Client: The target is a bacterial response regulator, possibly just one domain of it: MRKSKQRTVLVVDDEEFIGSILKRMLESVGHSVVVCSSSVEALAVSRTVEPELVISDFNLPGYQDGVDLCLAIRQAANRNVPAIIISGQTNNARKSQQNGFAFLGKPLKKMQLLNLVDNCLNYSAPVG

The starting minibinder is: DDDDDDFYDALLRFASYFQYVFKKLFRKYRRNGGVDEEEFESFMEEFLSILEEILKEFGGSDPETSEFLELFRRRMRRRWERFKRENQ

Co-folded model of the target and the binder:
Amino acid sequence: MRKSKQRTVLVVDDEEFIGSILKRMLESVGHSVVVCSSSVEALAVSRTVEPELVISDFNLPGYQDGVDLCLAIRQAANRNVPAIIISGQTNNARKSQQNGFAFLGKPLKKMQLLNLVDNCLNYSAPVG
Amino acid sequence: DDDDDDFYDALLRFASYFQYVFKKLFRKYRRNGGVDEEEFESFMEEFLSILEEILKEFGGSDPETSEFLELFRRRMRRRWERFKRENQ
């Protein structure tokens, strides 16, 4: 099936198995996906990949959580990079949403994730 | 399609359950001040069996099943070794 438009998505999860599943799902609908396993790696990679969307687990190794990471990526890019924060703990939704990021609770469902990805990618083009 | 959605949904449920159990084991080992390699091996075998069932029920032809299971086993081992280093 031909894809006429490809978007670049950065996936951040320290569980490489989960990152692989997300990569396969997003590539199946035509996106380009880079997977990172730590906040330090993800921030560094974001400078060259220039993602149009970040999907990050809330819990990451080190001192930064996924919301902190996505804020750092937004600051480094000097633009509003949309993000989806994933967590098994629903109380993390508040911090995510207060910073303008979407939230999905685990366990994820394919269509729920893909629909939210489409919404975020459309919303990330402010200023027409 | 519905079958493709069911496959990824099954994998995602498996991944969430794996993370939940993995965190419980790590919390237990941190509290006890040591690691139980036999318990970890039993945990790994249980989850590989579940993953194998998911792949057989939903994943198409079988030529990639054993390679995917081996990749999963290596990633679980790597994550376990990282946990031990970080909690020494």
């Amino acid at each position: 099936m031909r894809k006429s438009k490809q978007r670049t998505v950065l996936v951040v999860d320290d569980e490489e198995f989960i990152g692989s599943i997300l990569k396969r799902m997003l590539e199946s609908v035509g996106h380009s996906v880079v997977v990172c396993s730590s906040s330090v790696e993800a921030l560094a990679v974001s400078r060259t990949v220039e993602p149009e969307l970040v999907i990050s687990d809330f819990n990451l190794p080190g001192y930064q959580d996924g919301v902190d990471l996505c804020l750092a990526i937004r600051q480094a890019a000097n633009r509003n990079v949309p993000a989806i924060i994933i967590s098994g703990q629903t109380n993390n939704a508040r911090k995510s949403q207060q910073n303008g990021f979407a939230f999905l609770g685990k366990p994820l469902k394919k269509m729920q994730l893909l629909n939210l990805v489409d919404n975020c990618l459309n919303y990330s083009a402010p200023v027409g | 399609d519905d079958d493709d959605d069911d496959f990824y949904d099954a994998l995602l449920r498996f991944a969430s359950y794996f993370q939940y159990v993995f965190k419980k084991l790590f919390r237990k080992y941190r509290r006890n001040g040591g690691v139980d390699e036999e318990e970890f091996e039993s945990f790994m075998e249980e989850f590989l069996s579940i993953l194998e069932e998911i792949l057989k029920e939903f994943g198409g032809s079988d030529p990639e099943t054993s390679e995917f299971l081996e990749l999963f086993r290596r990633r679980m081992r790597r994550r376990w070794e990282r946990f031990k280093r970080e909690n020494q």

Consultant: None of these binders has been made or assayed, so every structure and binding effect here is a prediction.

Client: What does p.Leu71Thr + p.Arg75Gln do in the binder's third helix?

Consultant: This mutant ranks better and becomes the incumbent. Leu71 has no lasting contact, whereas Thr71 rests against target Glu16 and Phe17. Gln75 gives up arginine's salt bridge to target Glu16 and hydrogen bond to Ser20, but meets Glu15 and hydrogen-bonds to the backbone of Glu16 and Phe17. Shorter polar side chains may fit better here, though neither swap can be credited alone.

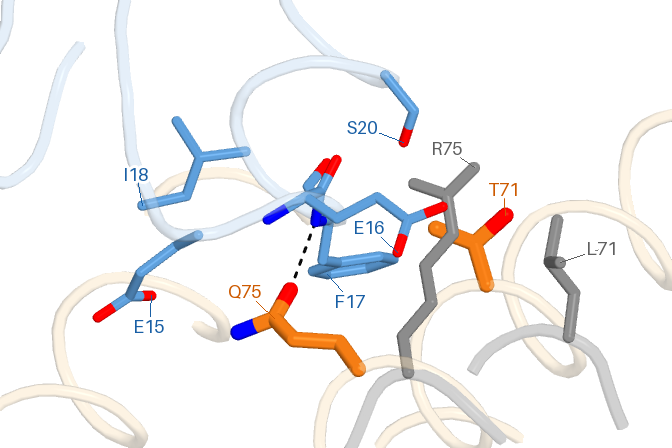
The p.Leu71Thr + p.Arg75Gln swaps near target Glu15, Glu16, Phe17 and Ser20, with old side chains gray, new ones orange and target residues blue. Throughout, dashed lines are the polar contacts of just the one model drawn; a bond that most other predictions lack is treated as absent in the text.

Client: And p.Leu12Glu, in the first helix?

Consultant: Predicted affinity is far lower, and the binder has no reliable placement. Leu12 nestles among target Ile21, Met25, Leu108 and Lys109. Burying a carboxylate in that largely greasy patch is probably costly.

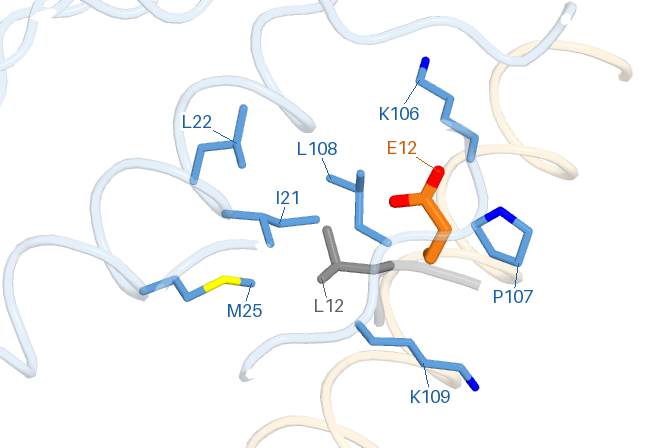
The p.Leu12Glu swap beside target Ile21, Met25, Leu108 and Lys109.

Client: What about its neighbor, with p.Arg13Met?

Consultant: It ranks about level, so the incumbent stays. Arg13 only grazes target Pro107, and methionine makes fuller contact, apparently to little effect.

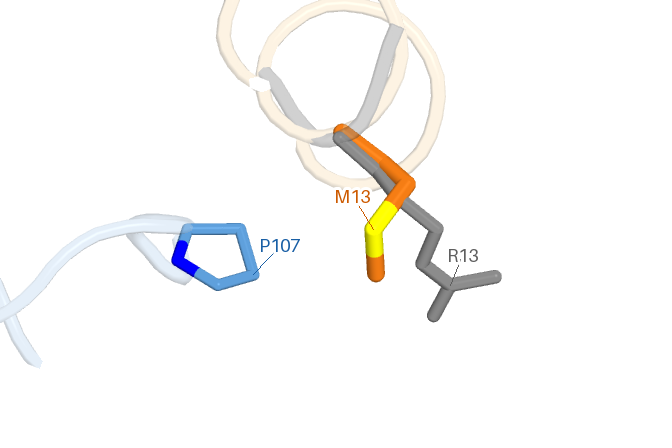
The p.Arg13Met swap beside target Pro107.

Client: How does p.Leu51Met fare in the second helix?

Consultant: It underperforms in silico. Both side chains touch target Phe17, so the contacts leave the result unexplained. Branched leucine may hold its shape against the ring better than flexible methionine.

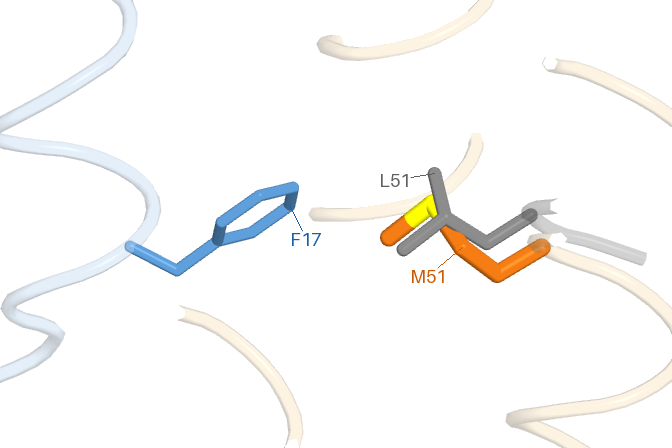
The p.Leu51Met swap beside target Phe17.

Client: And p.Leu51Ala + p.Phe72Ala?

Consultant: That is a large predicted loss. Both original residues lean on target Phe17. Ala72 still reaches it, but Ala51 hardly does. Binder Phe14 also loses that ring, while Leu12 and Phe68 lose target Lys109 and Arg24, respectively. Removing so much bulk probably loosens the pocket around Phe17.

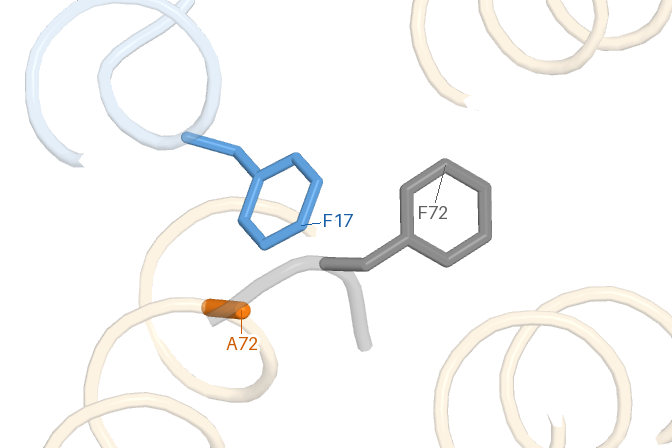
The p.Phe72Ala swap beside target Phe17.

Client: What happens with p.Ala15Asn + p.Arg79Lys?

Consultant: Predicted affinity is higher, and both swaps carry forward. In the first helix, Asn15 keeps alanine's contact with target Phe17 but drops Ile18. In the third, Lys79 retains the salt bridge to target Glu15 with less close packing. Binder Asp5, Asp9 and Ser16 also lose contacts with target Met111, Lys109 and Pro107, respectively. These changes don't account for the improvement.

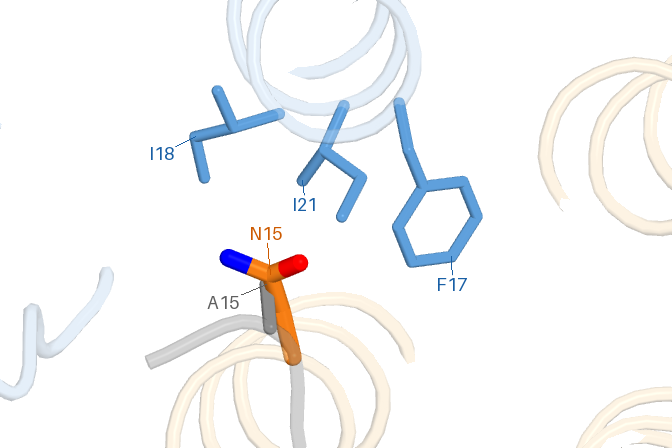
The p.Ala15Asn swap near target Phe17, Ile18 and Ile21.

Client: How about p.Asp9Glu?

Consultant: It ranks worse than the new incumbent. Asp9, in the first helix, hydrogen-bonds to the backbone of target Lys110, whereas Glu9 lies against Lys109 instead. The charge is unchanged, so the extra methylene probably spoils the bond's geometry.

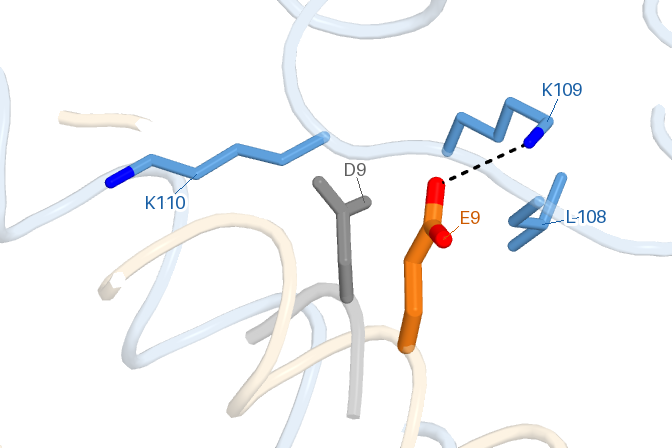
The p.Asp9Glu swap near target Leu108, Lys109 and Lys110.

Client: And p.Leu11Lys + p.Leu51Met?

Consultant: The pair is predicted to destabilize the complex severely, leaving no trustworthy pose. In the incumbent, Leu11 of the first helix covers target Ile21, and Leu51 meets Phe17. Met51 alone gave a milder setback earlier, which suggests that a charge against Ile21 adds to the damage.

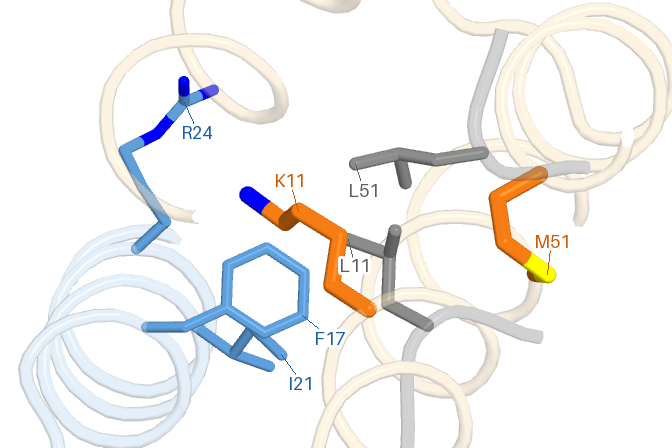
The p.Leu11Lys + p.Leu51Met mutant laid onto the earlier design's pose, with target Phe17, Ile21 and Arg24.

Client: What comes of p.Phe72Leu + p.Arg74Tyr?

Consultant: It ranks far worse, and its position on the target is uncertain. These third-helix swaps remove an aromatic partner for target Phe17 and the charge behind Arg74's salt bridge to target Glu16. Either could be responsible.

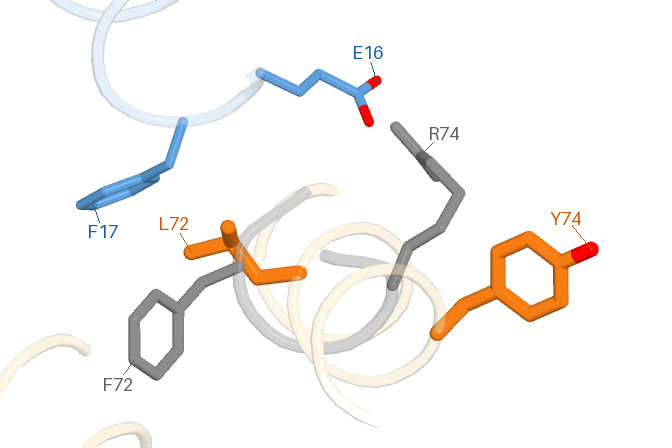
The p.Phe72Leu + p.Arg74Tyr mutant laid onto the earlier design's pose, with target Glu16 and Phe17.

Client: And p.Phe14Val, in the first helix?

Consultant: Predicted affinity falls sharply. Phe14 presses against target Phe17, while valine makes no lasting contact. Binder Leu11 now touches that ring, and Asn15 gains target Ile18 and a hydrogen bond to Glu15. However, the Lys79 salt bridge disappears, as do the contacts of Leu12 with target Lys109 and Phe68 with target Ser20. Valine seems too small to line the pocket.

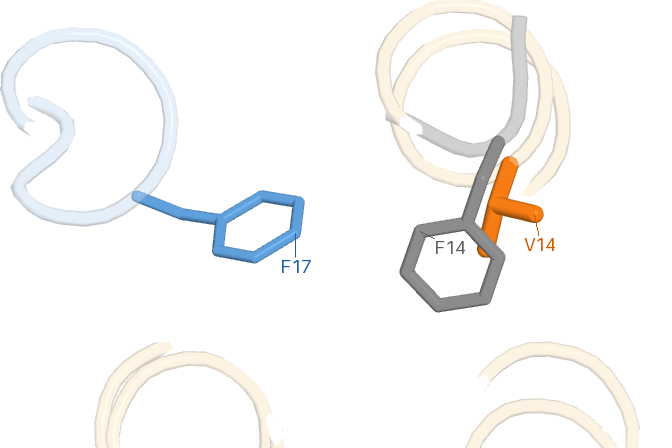
The p.Phe14Val swap beside target Phe17.

Client: What does p.Leu12Tyr + p.Phe68Val give?

Consultant: It underperforms badly in silico, and the binder shifts. Tyr12 keeps target Leu108 but trades Ile21 and Lys109 for Ile18. Phe68, in the third helix, spans target Phe17, Ser20, Ile21 and Arg24, of which valine keeps only Phe17. Binder Asn15 gains a hydrogen bond to target Glu15, but Asp9 loses its backbone bond, and Tyr8 and Thr71 lose target Arg24 and Glu16, respectively. Crowding at one site and a gap at the other could both contribute.

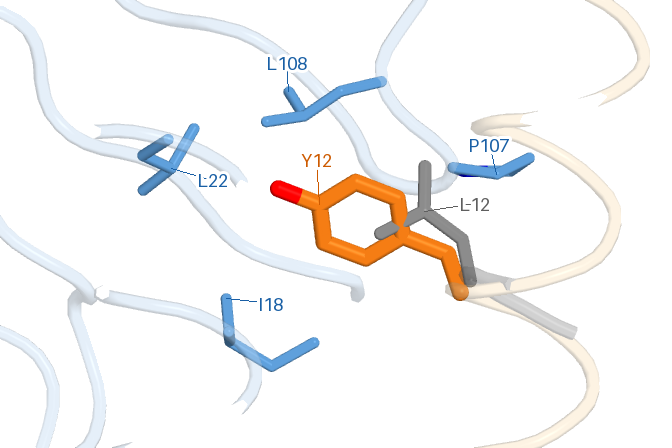
The p.Leu12Tyr swap, with the old binder laid onto the new pose, near target Ile18, Leu22, Pro107 and Leu108.

Client: How about p.Tyr8Phe + p.Thr71Met?

Consultant: This one is a predicted loss. Phe8, in the first helix, keeps tyrosine's contacts with target Arg24, Met25 and Lys110. Met71 stays on target Glu16 but exchanges Phe17 for Ser20, which binder Phe68 no longer touches. The longer methionine may intrude on its neighbor, though the missing Tyr8 hydroxyl could matter too.

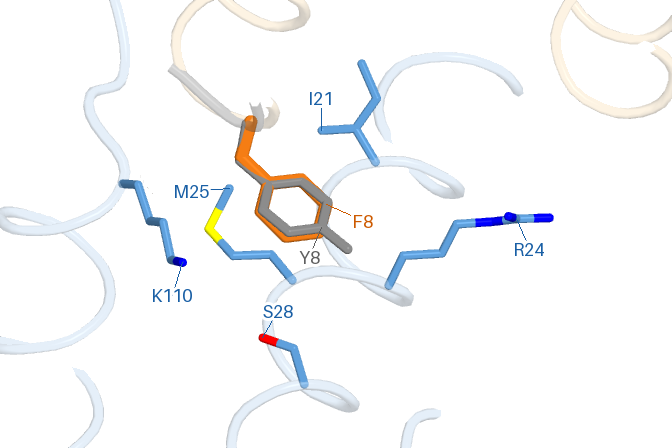
The p.Tyr8Phe swap near target Arg24, Met25 and Lys110.

Client: And p.Arg74Glu + p.Gln75Leu?

Consultant: Predicted affinity is much lower. Glu74 loses the salt bridge to target Glu16 and brings a like charge near it. Leu75 merely brushes target Phe17, and its side chain cannot make glutamine's hydrogen bonds to the Glu16 and Phe17 backbone. Both changes plausibly suit this acidic edge poorly.

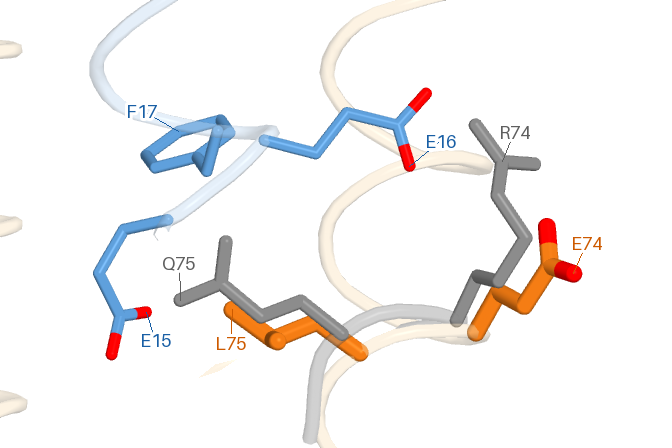
The p.Arg74Glu + p.Gln75Leu swaps near target Glu15, Glu16 and Phe17.

Client: What does p.Phe72Trp do?

Consultant: It is predicted to stabilize the complex and becomes the incumbent. Tryptophan keeps the contact with target Phe17. Binder Phe18 joins in on that ring as Thr71 leaves it, and Asn15 picks up target Ile18. The broader indole may fill the pocket better, consistent with the poor showing of both double mutants that shrink this residue.

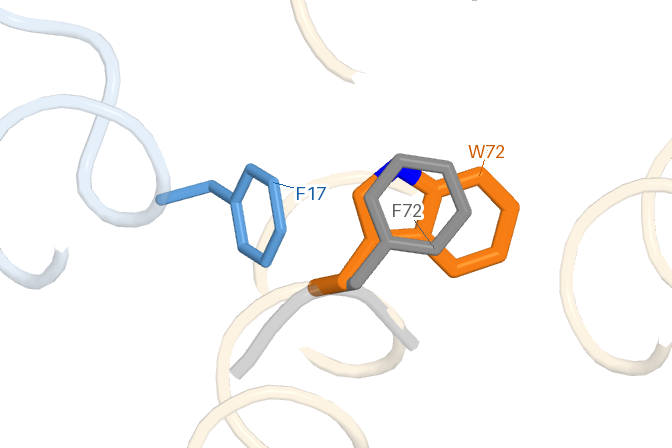
The p.Phe72Trp swap beside target Phe17.

Client: And p.Leu12Gln + p.Glu64Val?

Consultant: The mutant ranks worse. Gln12 touches target Pro107 and Leu108 and hydrogen-bonds to the latter's backbone, but abandons Ile21 and Lys109. Val64, in the third helix, touches target Arg24 without glutamate's salt bridge. Binder Asp4 and Asp9 gain salt bridges to target Lys110 and Lys109, and Tyr8 reaches Ile21. Meanwhile, Asp9 loses its backbone bond, Phe18 leaves target Phe17, and Gln75 loses a hydrogen bond to target Glu15. The new contacts apparently don't repay those surrendered.

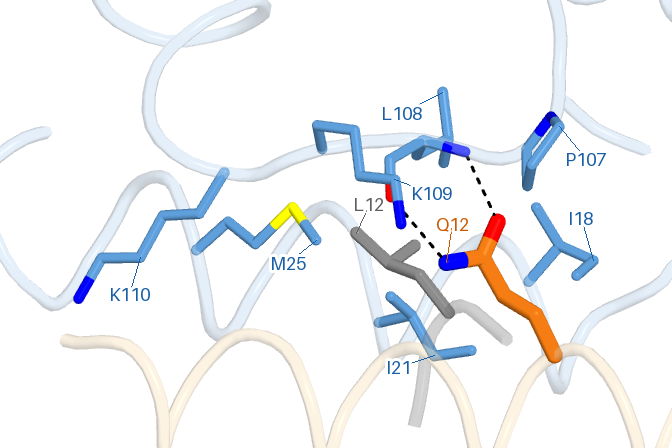
The p.Leu12Gln swap near target Ile21, Pro107, Leu108 and Lys109.

Client: What about p.Asp4Glu + p.Lys24Ala?

Consultant: Predicted affinity is essentially unchanged, and the incumbent stands. Both sites are in the first helix. Asp4 only skims target Lys110, and Glu4 has no lasting contact. Neither lysine nor alanine at binder position 24 engages the target, so little seems to be at stake.

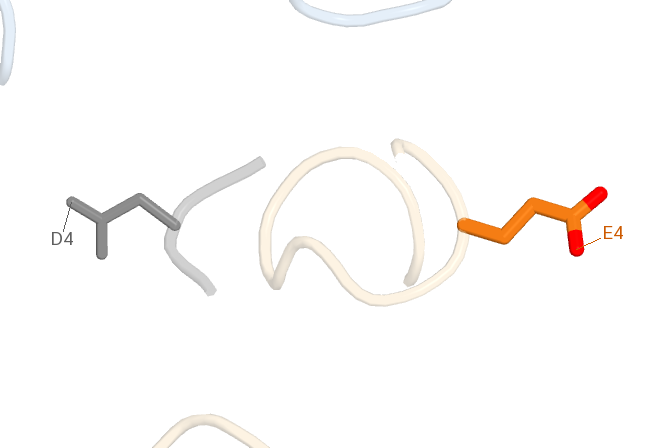
The p.Asp4Glu swap, with the old binder laid onto the new pose and no target residue close enough to draw.

Client: Which design comes out best overall?

Consultant: The one carrying p.Ala15Asn + p.Leu71Thr + p.Phe72Trp + p.Arg75Gln + p.Arg79Lys. It ranks far better than the start, with a confidently predicted interface: DDDDDDFYDALLRFNSYFQYVFKKLFRKYRRNGGVDEEEFESFMEEFLSILEEILKEFGGSDPETSEFLETWRRQMRRKWERFKRENQ

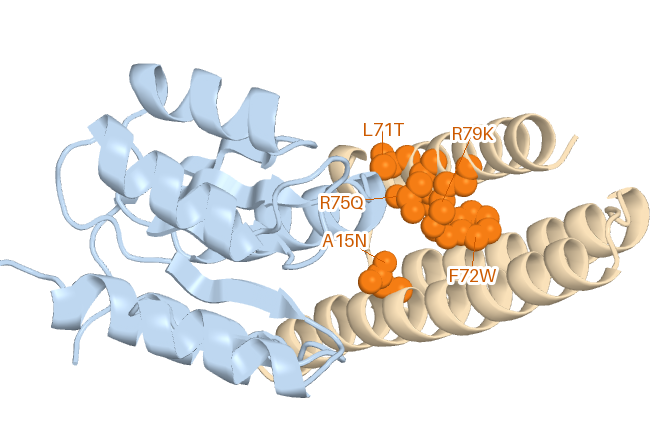
The whole final complex, with the target pale blue, the binder pale orange and side chains that differ from the start as orange spheres.

Client: So what does this target want from a binder?

Consultant: The predictions favor a bulky, mostly aromatic pocket around target Phe17, built from binder Phe14, Phe18, Leu51, Phe68 and Trp72, with Asn15 alongside. Beside it, they favor Leu11 and Leu12 over target Ile21, with Leu12 reaching Leu108 and Tyr8 lying across target Arg24, Met25 and Lys110.

At the rim, they favor matched polar groups. Binder Arg74, Arg78 and Lys79 pair with target Glu15 and Glu16, next to a small Thr71 and a backbone-bonding Gln75. Binder Asp5 and Glu64 pair with target Lys110 and Arg24, while the short Asp9 bonds to the Lys110 backbone. Several of these preferences rest on paired swaps or on contacts alone, so they are less certain.

The changes to avoid, by these predictions, are shrinking the Phe17 pocket, putting charged or polar groups at binder positions 11 and 12, lengthening Asp9, replacing Leu51 with methionine, and stripping the polar partners from the target's acidic edge.